Designing a minibinder against a PIN domain protein

The binder covered a mostly helical surface on its target, a PIN domain-containing protein from unclassified Candidatus Omnitrophota. That surface combines several aromatic side chains with small aliphatic ones and a scattering of charges, and the 78-residue starting design lay across it mainly with its second and third helices. All structures and binding outcomes here were computed, not measured.

Target sequence: MRKLFIDINMILDVALARESHLKSSQKILSHIETKKAVGYISAISCATIYYFIQKEGSHRKALSYIRDLLELLSVVEVNKKTFERAFELEAKDFEDNIQMACAEVCQADYIITRDPVDYKNSPIPAMSPAEYLATLIV

Starting binder: MSPEEIVDEAIKALLRRNLASFFRLLLELSPKIGLSDNEFQDIAIAVYRANYASKDNNSEIRKRAEEIKRLLMRRVNQ

In silico complex, binder last:
């Protein structure tokens, strides 16, 4: 069973109904819900998702969404060792180095991200939601 | 650099939204003031959340920088 590390923007596309990647992202979450893959998210991403849903809606909506998310995805802790590893990695954006480090910690097979180009130097290969779904057709 | 100087430089980096410099300085500071893994994670979460929230203005990053400075300086003074 494949291990997928989920970039925050994939979740935000679903949570905020951002149409550009919505259908592909929903299919991946359905795949995880039906146990065809295992999904992971960083603790930073989880907390950030709460904030955005609370800001756009309510505390109650944000709590409900996070409970559903935690039933679906496993959380990867972000500590000093995570940041030490992130400084060894070569992404364009330091935030992406953190995601790469988390993906290594959970031994992900793929990082699922809206922008896989940002992860081209990642030790864990990255795919868009649509690219991942394409691997399942064969 | 002294712990106090590291705090000052880290806060300057945060206000410029240079997260890499902020976290490099925070990692340097951490053993000098005994920052726990939980405290480090809490700061990291606050910084990333404020960075994501600041698309419209810098008020959130400024508020969090002030809070983080107070927290770090308390530990420096212990």
């Amino acid at each position: 069973m494949r291990k997928l590390f989920i970039d925050i923007n994939m979740i935000l596309d679903v949570a905020l109904a951002r149409e550009s990647h919505l259908k592909s992202s929903q299919k991946i979450l359905s795949h995880i819900e039906t146990k065809k893959a295992v999904g992971y998210i960083s603790a930073i991403s989880c907390a950030t998702i709460y904030y955005f849903i609370q800001k756009e809606g309510s505390h109650r909506k944000a709590l409900s969404y996070i409970r559903d998310l935690l039933e679906l995805l496993s959380v990867v802790e972000v500590n000093k060792k995570t940041f030490e590893r992130a400084f060894e990695l070569e992404a364009k954006d330091f935030e992406d180095n953190i995601q790469m480090a988390c993906a290594e910690v959970c031994q992900a097979d793929y990082i699922i991200t809206r922008d896989p180009v940002d992860y081209k130097n990642s030790p864990i290969p990255a795919m868009s939601p649509a690219e991942y779904l394409a691997t399942l057709i064969v | 650099m002294s712990p106090e100087e590291i705090v000052d430089e880290a806060i300057k980096a945060l206000l410029r939204r240079n997260l890499a410099s902020f976290f490099r300085l925070l990692l340097e500071l951490s053993p000098k003031i005994g920052l726990s893994d939980n405290e480090f994670q809490d700061i990291a979460i606050a910084v990333y959340r404020a960075n994501y929230a600041s698309k419209d203005n810098n008020s959130e990053i400024r508020k969090r920088a002030e809070e983080i400075k107070r927290l770090l300086m308390r530990r420096v003074n212990q």

Every edit is in the binder. Each trial was made on, and compared with, the working design, meaning the best design up to that point.

In trial 1, R24M+L27K+Y52H greatly weakened predicted binding. Beforehand, the binder's R24 rested on target F87, its L27 sat among target K80, F83, E84 and F87, and its Y52 lay against target T48 and F52. The variant could not be placed reliably on the target. A lysine at position 27 may be a poor match for aromatic rings and another lysine, but the edits were not tested separately.

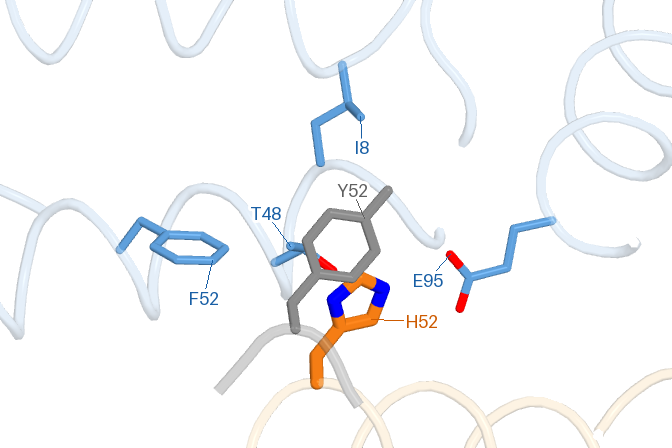
Binder edit Y52H, with the old side chain in gray, the new one in orange, and target I8, T48, F52 and E95 in blue. Dashes in these pictures mark polar contacts in a single prediction; the discussion ignores those that don't recur across predictions.

Trial 2 introduced L27I+S30Y+Y48E, and the result was a steep decline in modelled binding. Again, no dependable complex emerged. Besides reshaping L27, the edits put a large ring where binder S30 had grazed target K80, and an acid where binder Y48 had met target I44, F83 and E95. A glutamate among hydrophobic groups and beside another glutamate is a plausible liability.

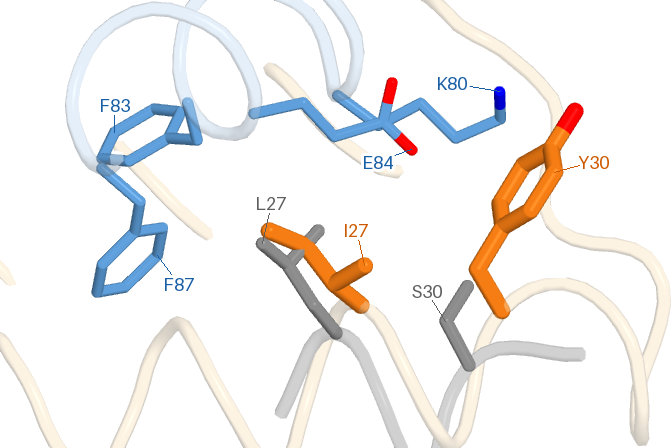
Binder edits L27I+S30Y beside target K80, F83, E84 and F87.

For the Q41R variant in trial 3, the interface was predicted to bind about the same. In the binder's third helix, Q41 had touched target E77 and V78, hydrogen bonding to the former and to the backbone of the latter. Arginine replaced all this with a salt bridge to E77, while binder Y48 picked up target I98. It looks like an even trade, and the edit was not kept.

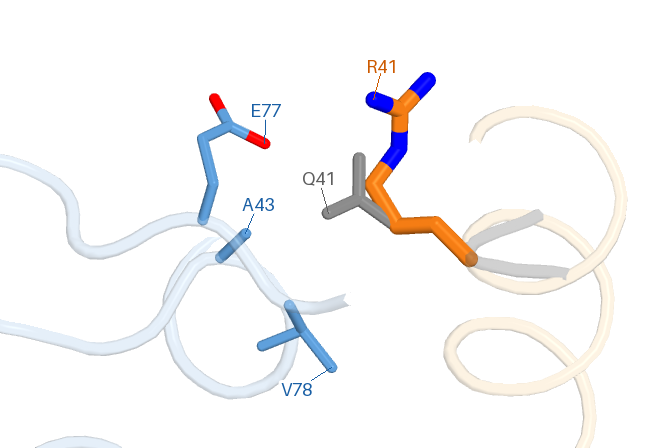
Binder edit Q41R with target A43, E77 and V78.

Carrying R24I+S30Y+Y48S in trial 4, the binder was expected to be far weaker than the working design, which was still the starting sequence. There was no trustworthy bound arrangement to inspect. Serine at position 48 could hardly cover target I44 and F83 as a ring did. However, S30Y was shared with trial 2, and the residue facing target F87 also changed, so the cause remained open.

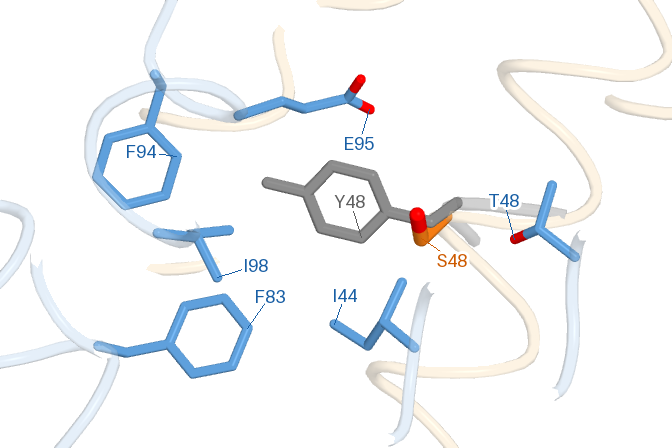
Binder edit Y48S among target I44, T48, F83, F94, E95 and I98.

In trial 5, Y48F improved predicted binding and entered the working design. This third-helix position met target I44, F83 and E95 both before and after, so the contacts alone do not explain the gain. Phenylalanine keeps the ring and drops the hydroxyl, which may have suited this largely hydrophobic spot, at least with the neighbouring residues the binder had then.

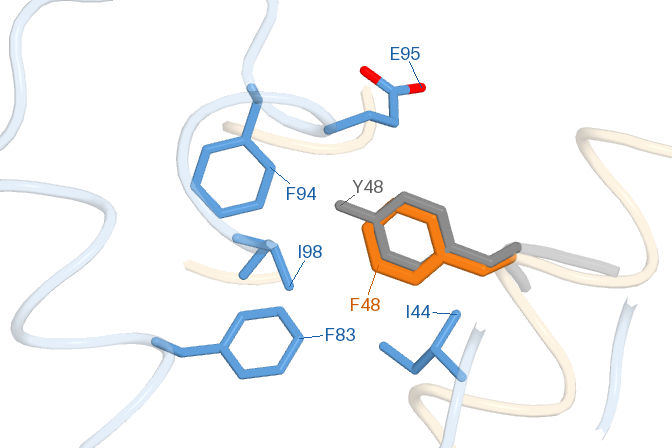
Binder edit Y48F among target I44, F83, F94, E95 and I98.

Introducing R49P in trial 6 brought an improvement in computed binding, and it was carried forward. Arginine had leaned only on target Y51, whereas proline fitted against A47, T48 and Y51. Binder A44 took over from binder I45 in contacting target I44, and binder D37 gained a hydrogen bond to the backbone of target K80. Proline usually strains a helix because it lacks a backbone NH, but here its compact ring may have allowed a closer fit.

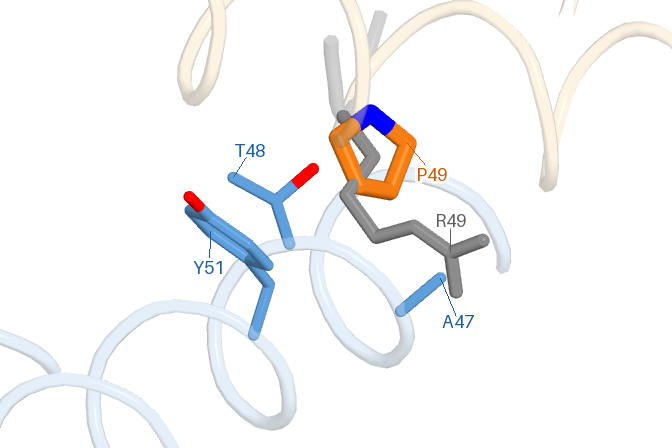
Binder edit R49P next to target A47, T48 and Y51.

For D8R+Y52R+S59T in trial 7, the modelled interface bound better, and all three edits were kept. Binder Y52 had lain on target T48 and F52 and hydrogen bonded to E95. Arginine reached target I8 and F52, hydrogen bonded to N9 and formed a salt bridge with E95. Elsewhere, binder I45 regained target I44, and binder F48 exchanged target I98 for F94. Binder positions 8 and 59 made no lasting contact before or after, so Y52R is the likeliest contributor, although it was not isolated.

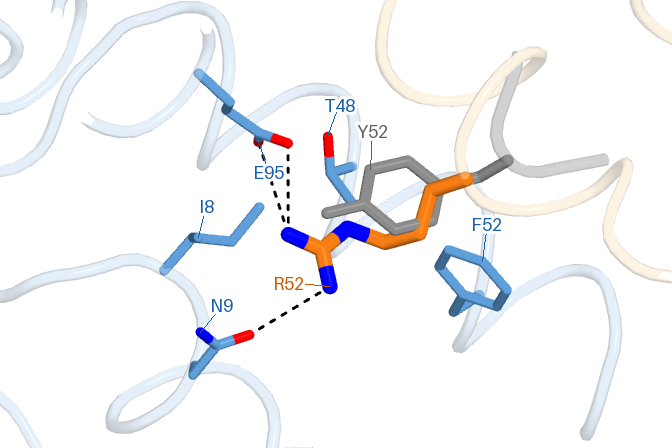
Binder edit Y52R with target I8, N9, T48, F52 and E95.

With L19A+F40L+F48Y in trial 8, the binder was predicted to be much weaker than the working design. Binder F40 had spanned target N79, K80 and F83, but leucine reached only K80. Tyrosine at position 48 lost target F83 and F94 while gaining I98, and binder L27 slipped off target K80 and E84. Position 19 only skimmed target F94 either way. Losing two aromatic partners of target F83 together may have undermined the hydrophobic centre.

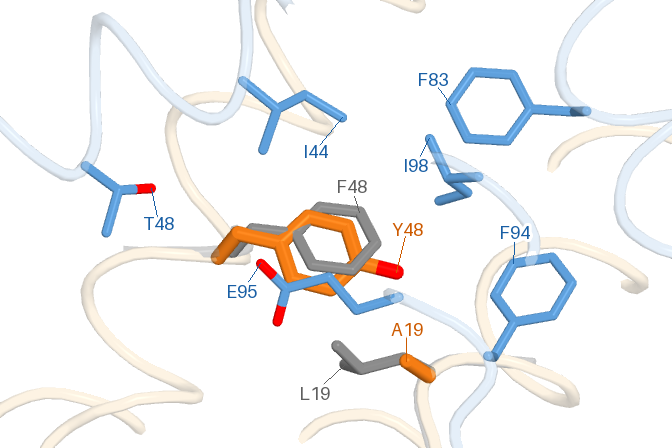
Binder edits F48Y+L19A with target I44, T48, F83, F94, E95 and I98.

In trial 9, I45R+R52H+E60D sharply weakened computed binding. Binder I45 had covered target A43, I44 and A47, of which arginine kept only A47. Histidine at position 52 hydrogen bonded to target E95 but gave up the salt bridge and the bond to N9. In the fourth helix, binder E60 had rested on target Y51 and paired with K55, while the shorter aspartate only hydrogen bonded to Y51. The lost packing and charge pairs could all have contributed.

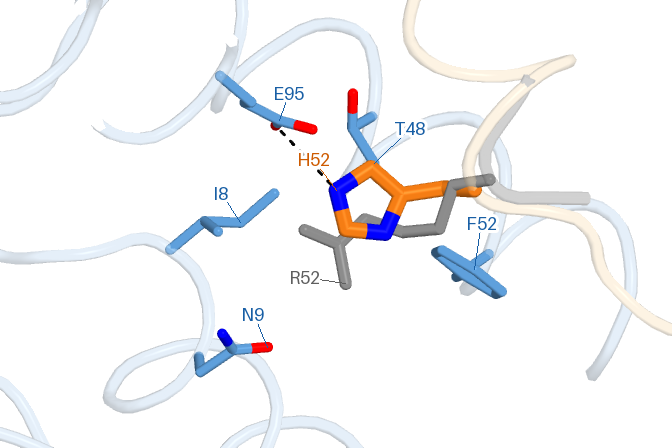
Binder edit R52H with target I8, N9, T48, F52 and E95.

Trial 10 introduced I45L and produced no real shift in predicted binding. Leucine covered target A43, I44 and A47 just as isoleucine had, suggesting that this small hydrophobic patch accepts either branching pattern. The working design kept I45.

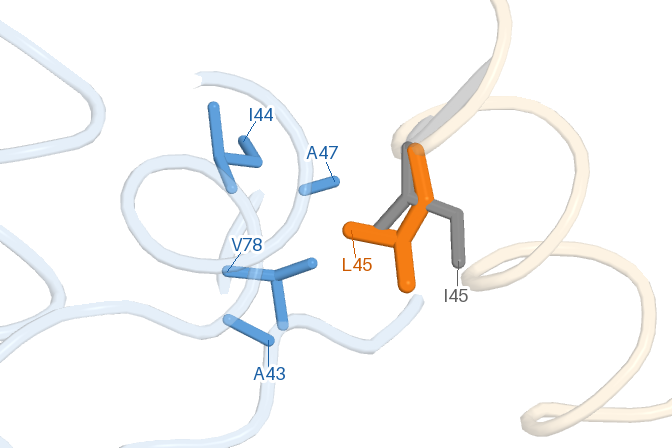
Binder edit I45L beside target A43, I44, A47 and V78.

For the Q41S variant in trial 11, the modelled interface bound much as before, and Q41 stayed. Serine preserved the hydrogen bond to the backbone of target V78 but lost glutamine's packing against E77 and V78. Binder D37 gained contact with target K80, while binder I45 lost target A43 and I44. A small polar side chain seemed sufficient here.

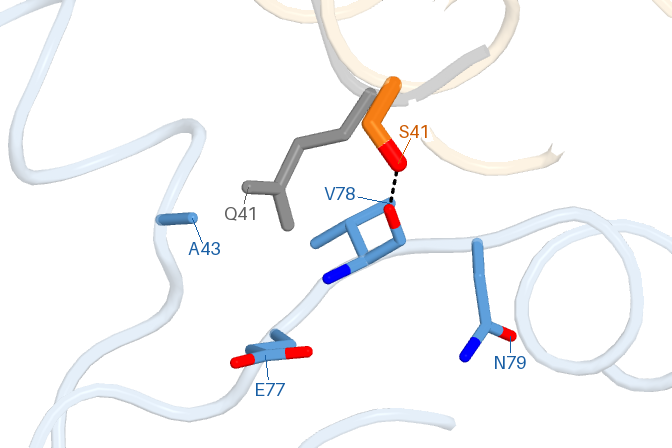
Binder edit Q41S near target A43, E77, V78 and N79.

Carrying A53G in trial 12, the binder was expected to be about as strong as the working design, which remained unchanged. Alanine had sat against target Y51 and F52, whereas glycine only brushed those rings and K55. The methyl group apparently contributed little.

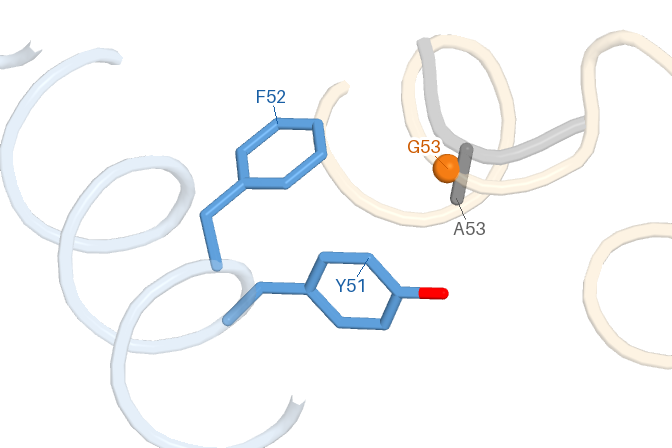
Binder edit A53G beside target Y51 and F52.

In trial 13, L19K weakened predicted binding. In the second helix, binder L19 had made glancing contact with target F94, and lysine made similarly faint contact with F94 and E95, forming no salt bridge. The losses appeared elsewhere, as binder I45 left target A43 and I44, and binder F48 left target F94. A charge at the rim of the aromatic patch may have unsettled the packing.

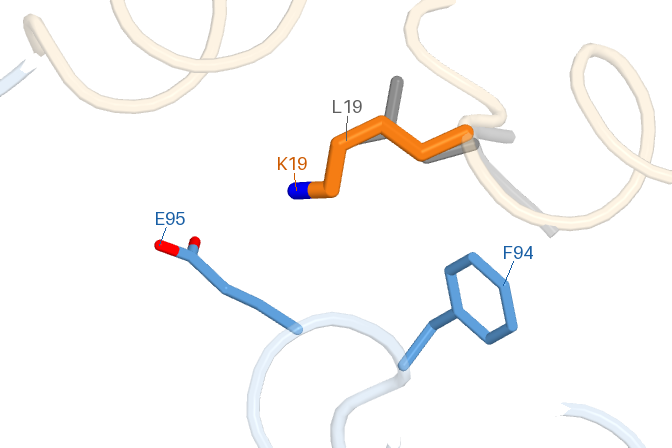
Binder edit L19K near target F94 and E95.

Introducing R24K+L35I+F48Y in trial 14 left computed binding about level, and the edits were not adopted. Lysine still lay on target F87, and the backbone of binder loop residue 35 still hydrogen bonded to target K80. Tyrosine at position 48 exchanged target F94 for I98 but, unlike in trial 8, held on to F83. Binder F23 also lost target F94. Tyrosine was thus tolerable in this setting, which casts more suspicion on F40L in trial 8.

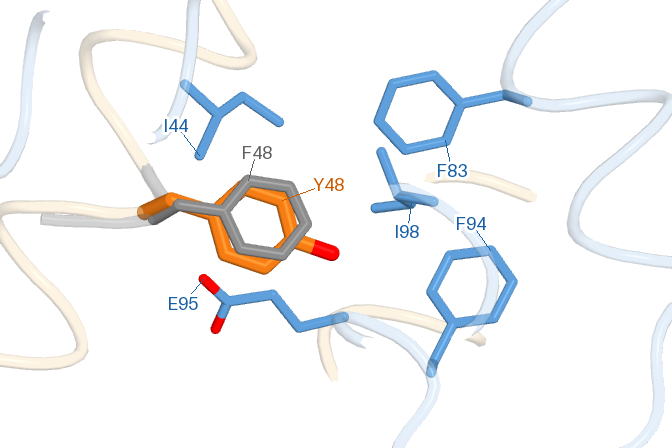
Binder edit F48Y among target I44, F83, F94, E95 and I98.

For Q41Y+P49L+A53V in trial 15, the interface was predicted to bind worse. Tyrosine at position 41 left target E77 and V78 for A43 and I44, leucine lost proline's contact with target A47, and valine stayed on target Y51 and F52. Binder L19 and R64 gained contacts with target F94 and Y51 respectively, but binder L27 lost target F83 and E84, and binder D37 lost target N79. Three larger side chains on one helix may have shifted how the binder sat.

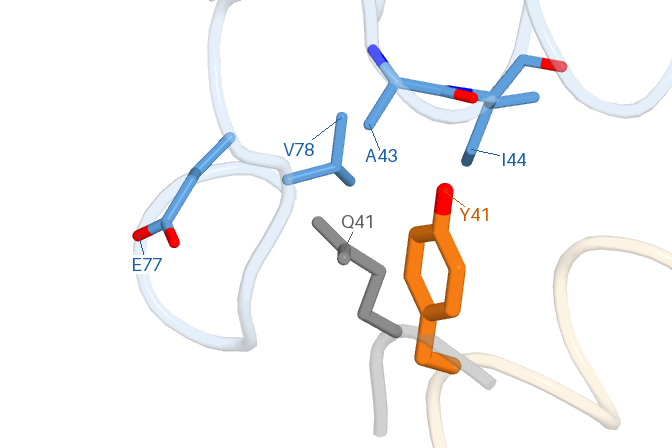
Binder edit Q41Y with target A43, I44, E77 and V78.

With S30D in trial 16, the binder's modelled strength was about that of the working design, so S30 remained. Serine's hydrogen bond to target K80 became packing and a salt bridge, while binder D37 lost its hydrogen bond to that lysine's backbone. The two changes may have cancelled, and exposed charge pairs often add little because water competes for them.

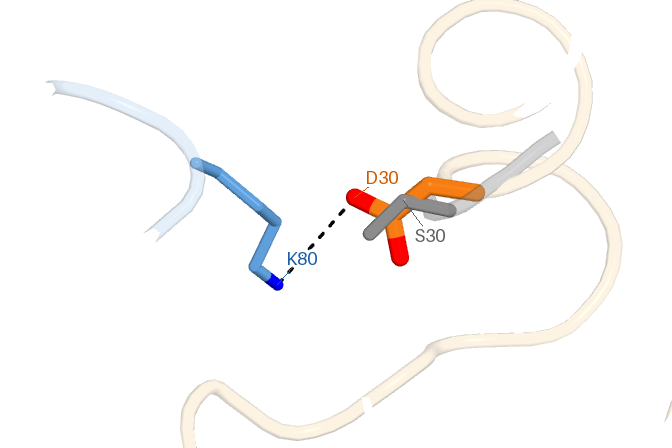
Binder edit S30D beside target K80.

In trial 17, A20E+P49R+N57D weakened predicted binding and was set aside. Binder A20 had touched target F94, and glutamate placed a charged side chain against both F87 and F94. Arginine at position 49 kept target Y51 but lost A47 and T48, while binder loop position 57 had no stable contact either way. Binder L27, D37 and F40 each lost an interaction too. The result agrees with the preference for proline in trial 6, though A20E may share responsibility.

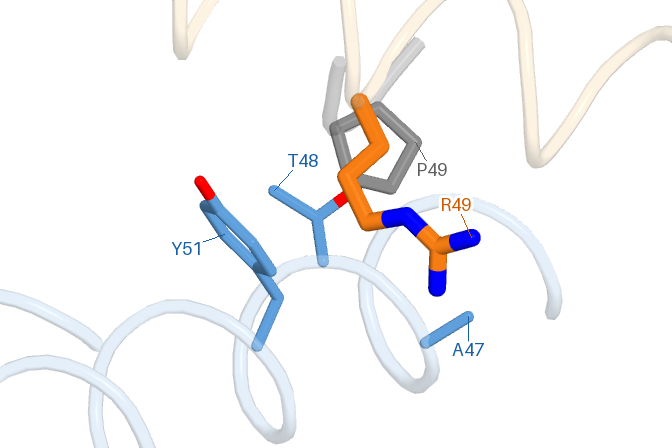
Binder edit P49R next to target A47, T48 and Y51.

The best design overall came from trial 7 and carried D8R+Y48F+R49P+Y52R+S59T. It was predicted to bind far better than the start, with a confidently modelled interface.

Final binder: MSPEEIVREAIKALLRRNLASFFRLLLELSPKIGLSDNEFQDIAIAVFPANRASKDNNTEIRKRAEEIKRLLMRRVNQ

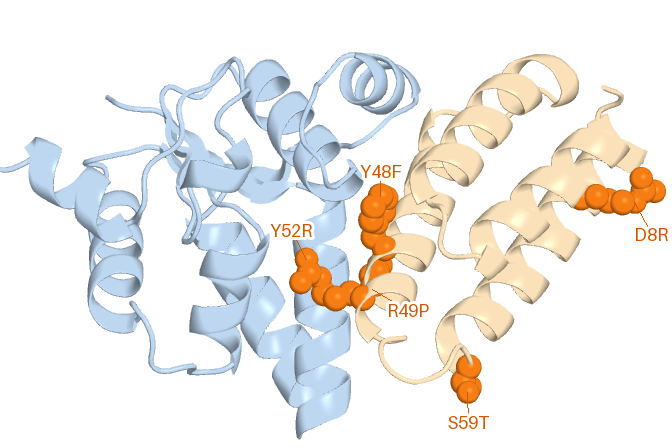
The whole final complex, with the target in pale blue, the binder in pale orange, and side chains that differ from the start as orange spheres.

Against this target, the predictions favor a hydrophobic centre in which binder F23, L27, F40, A44 and F48 surround target F83, with binder A20, F23 and R24 extending the cover over target F87 and F94. Position 48 did best with a ring, and phenylalanine beat tyrosine in the only direct comparison. Further along the interface, they favor isoleucine or leucine at binder position 45 and proline at 49, facing target A47, T48 and Y51. Long charged side chains appear useful where they reach a partner, as with binder R52 to target E95 and binder E60 to target K55, though that evidence came from combined edits.

Binder positions 30 and 41 accepted other polar residues, and 53 accepted glycine, without predicted gain. The predictions argue against lysine at binder position 19. Less directly, since these edits came in groups, they also argue against adding charge at 20, 27, 45 or 48, removing the ring at 40 or 48, using histidine at 52, and placing a bulky tyrosine at 30 or 41.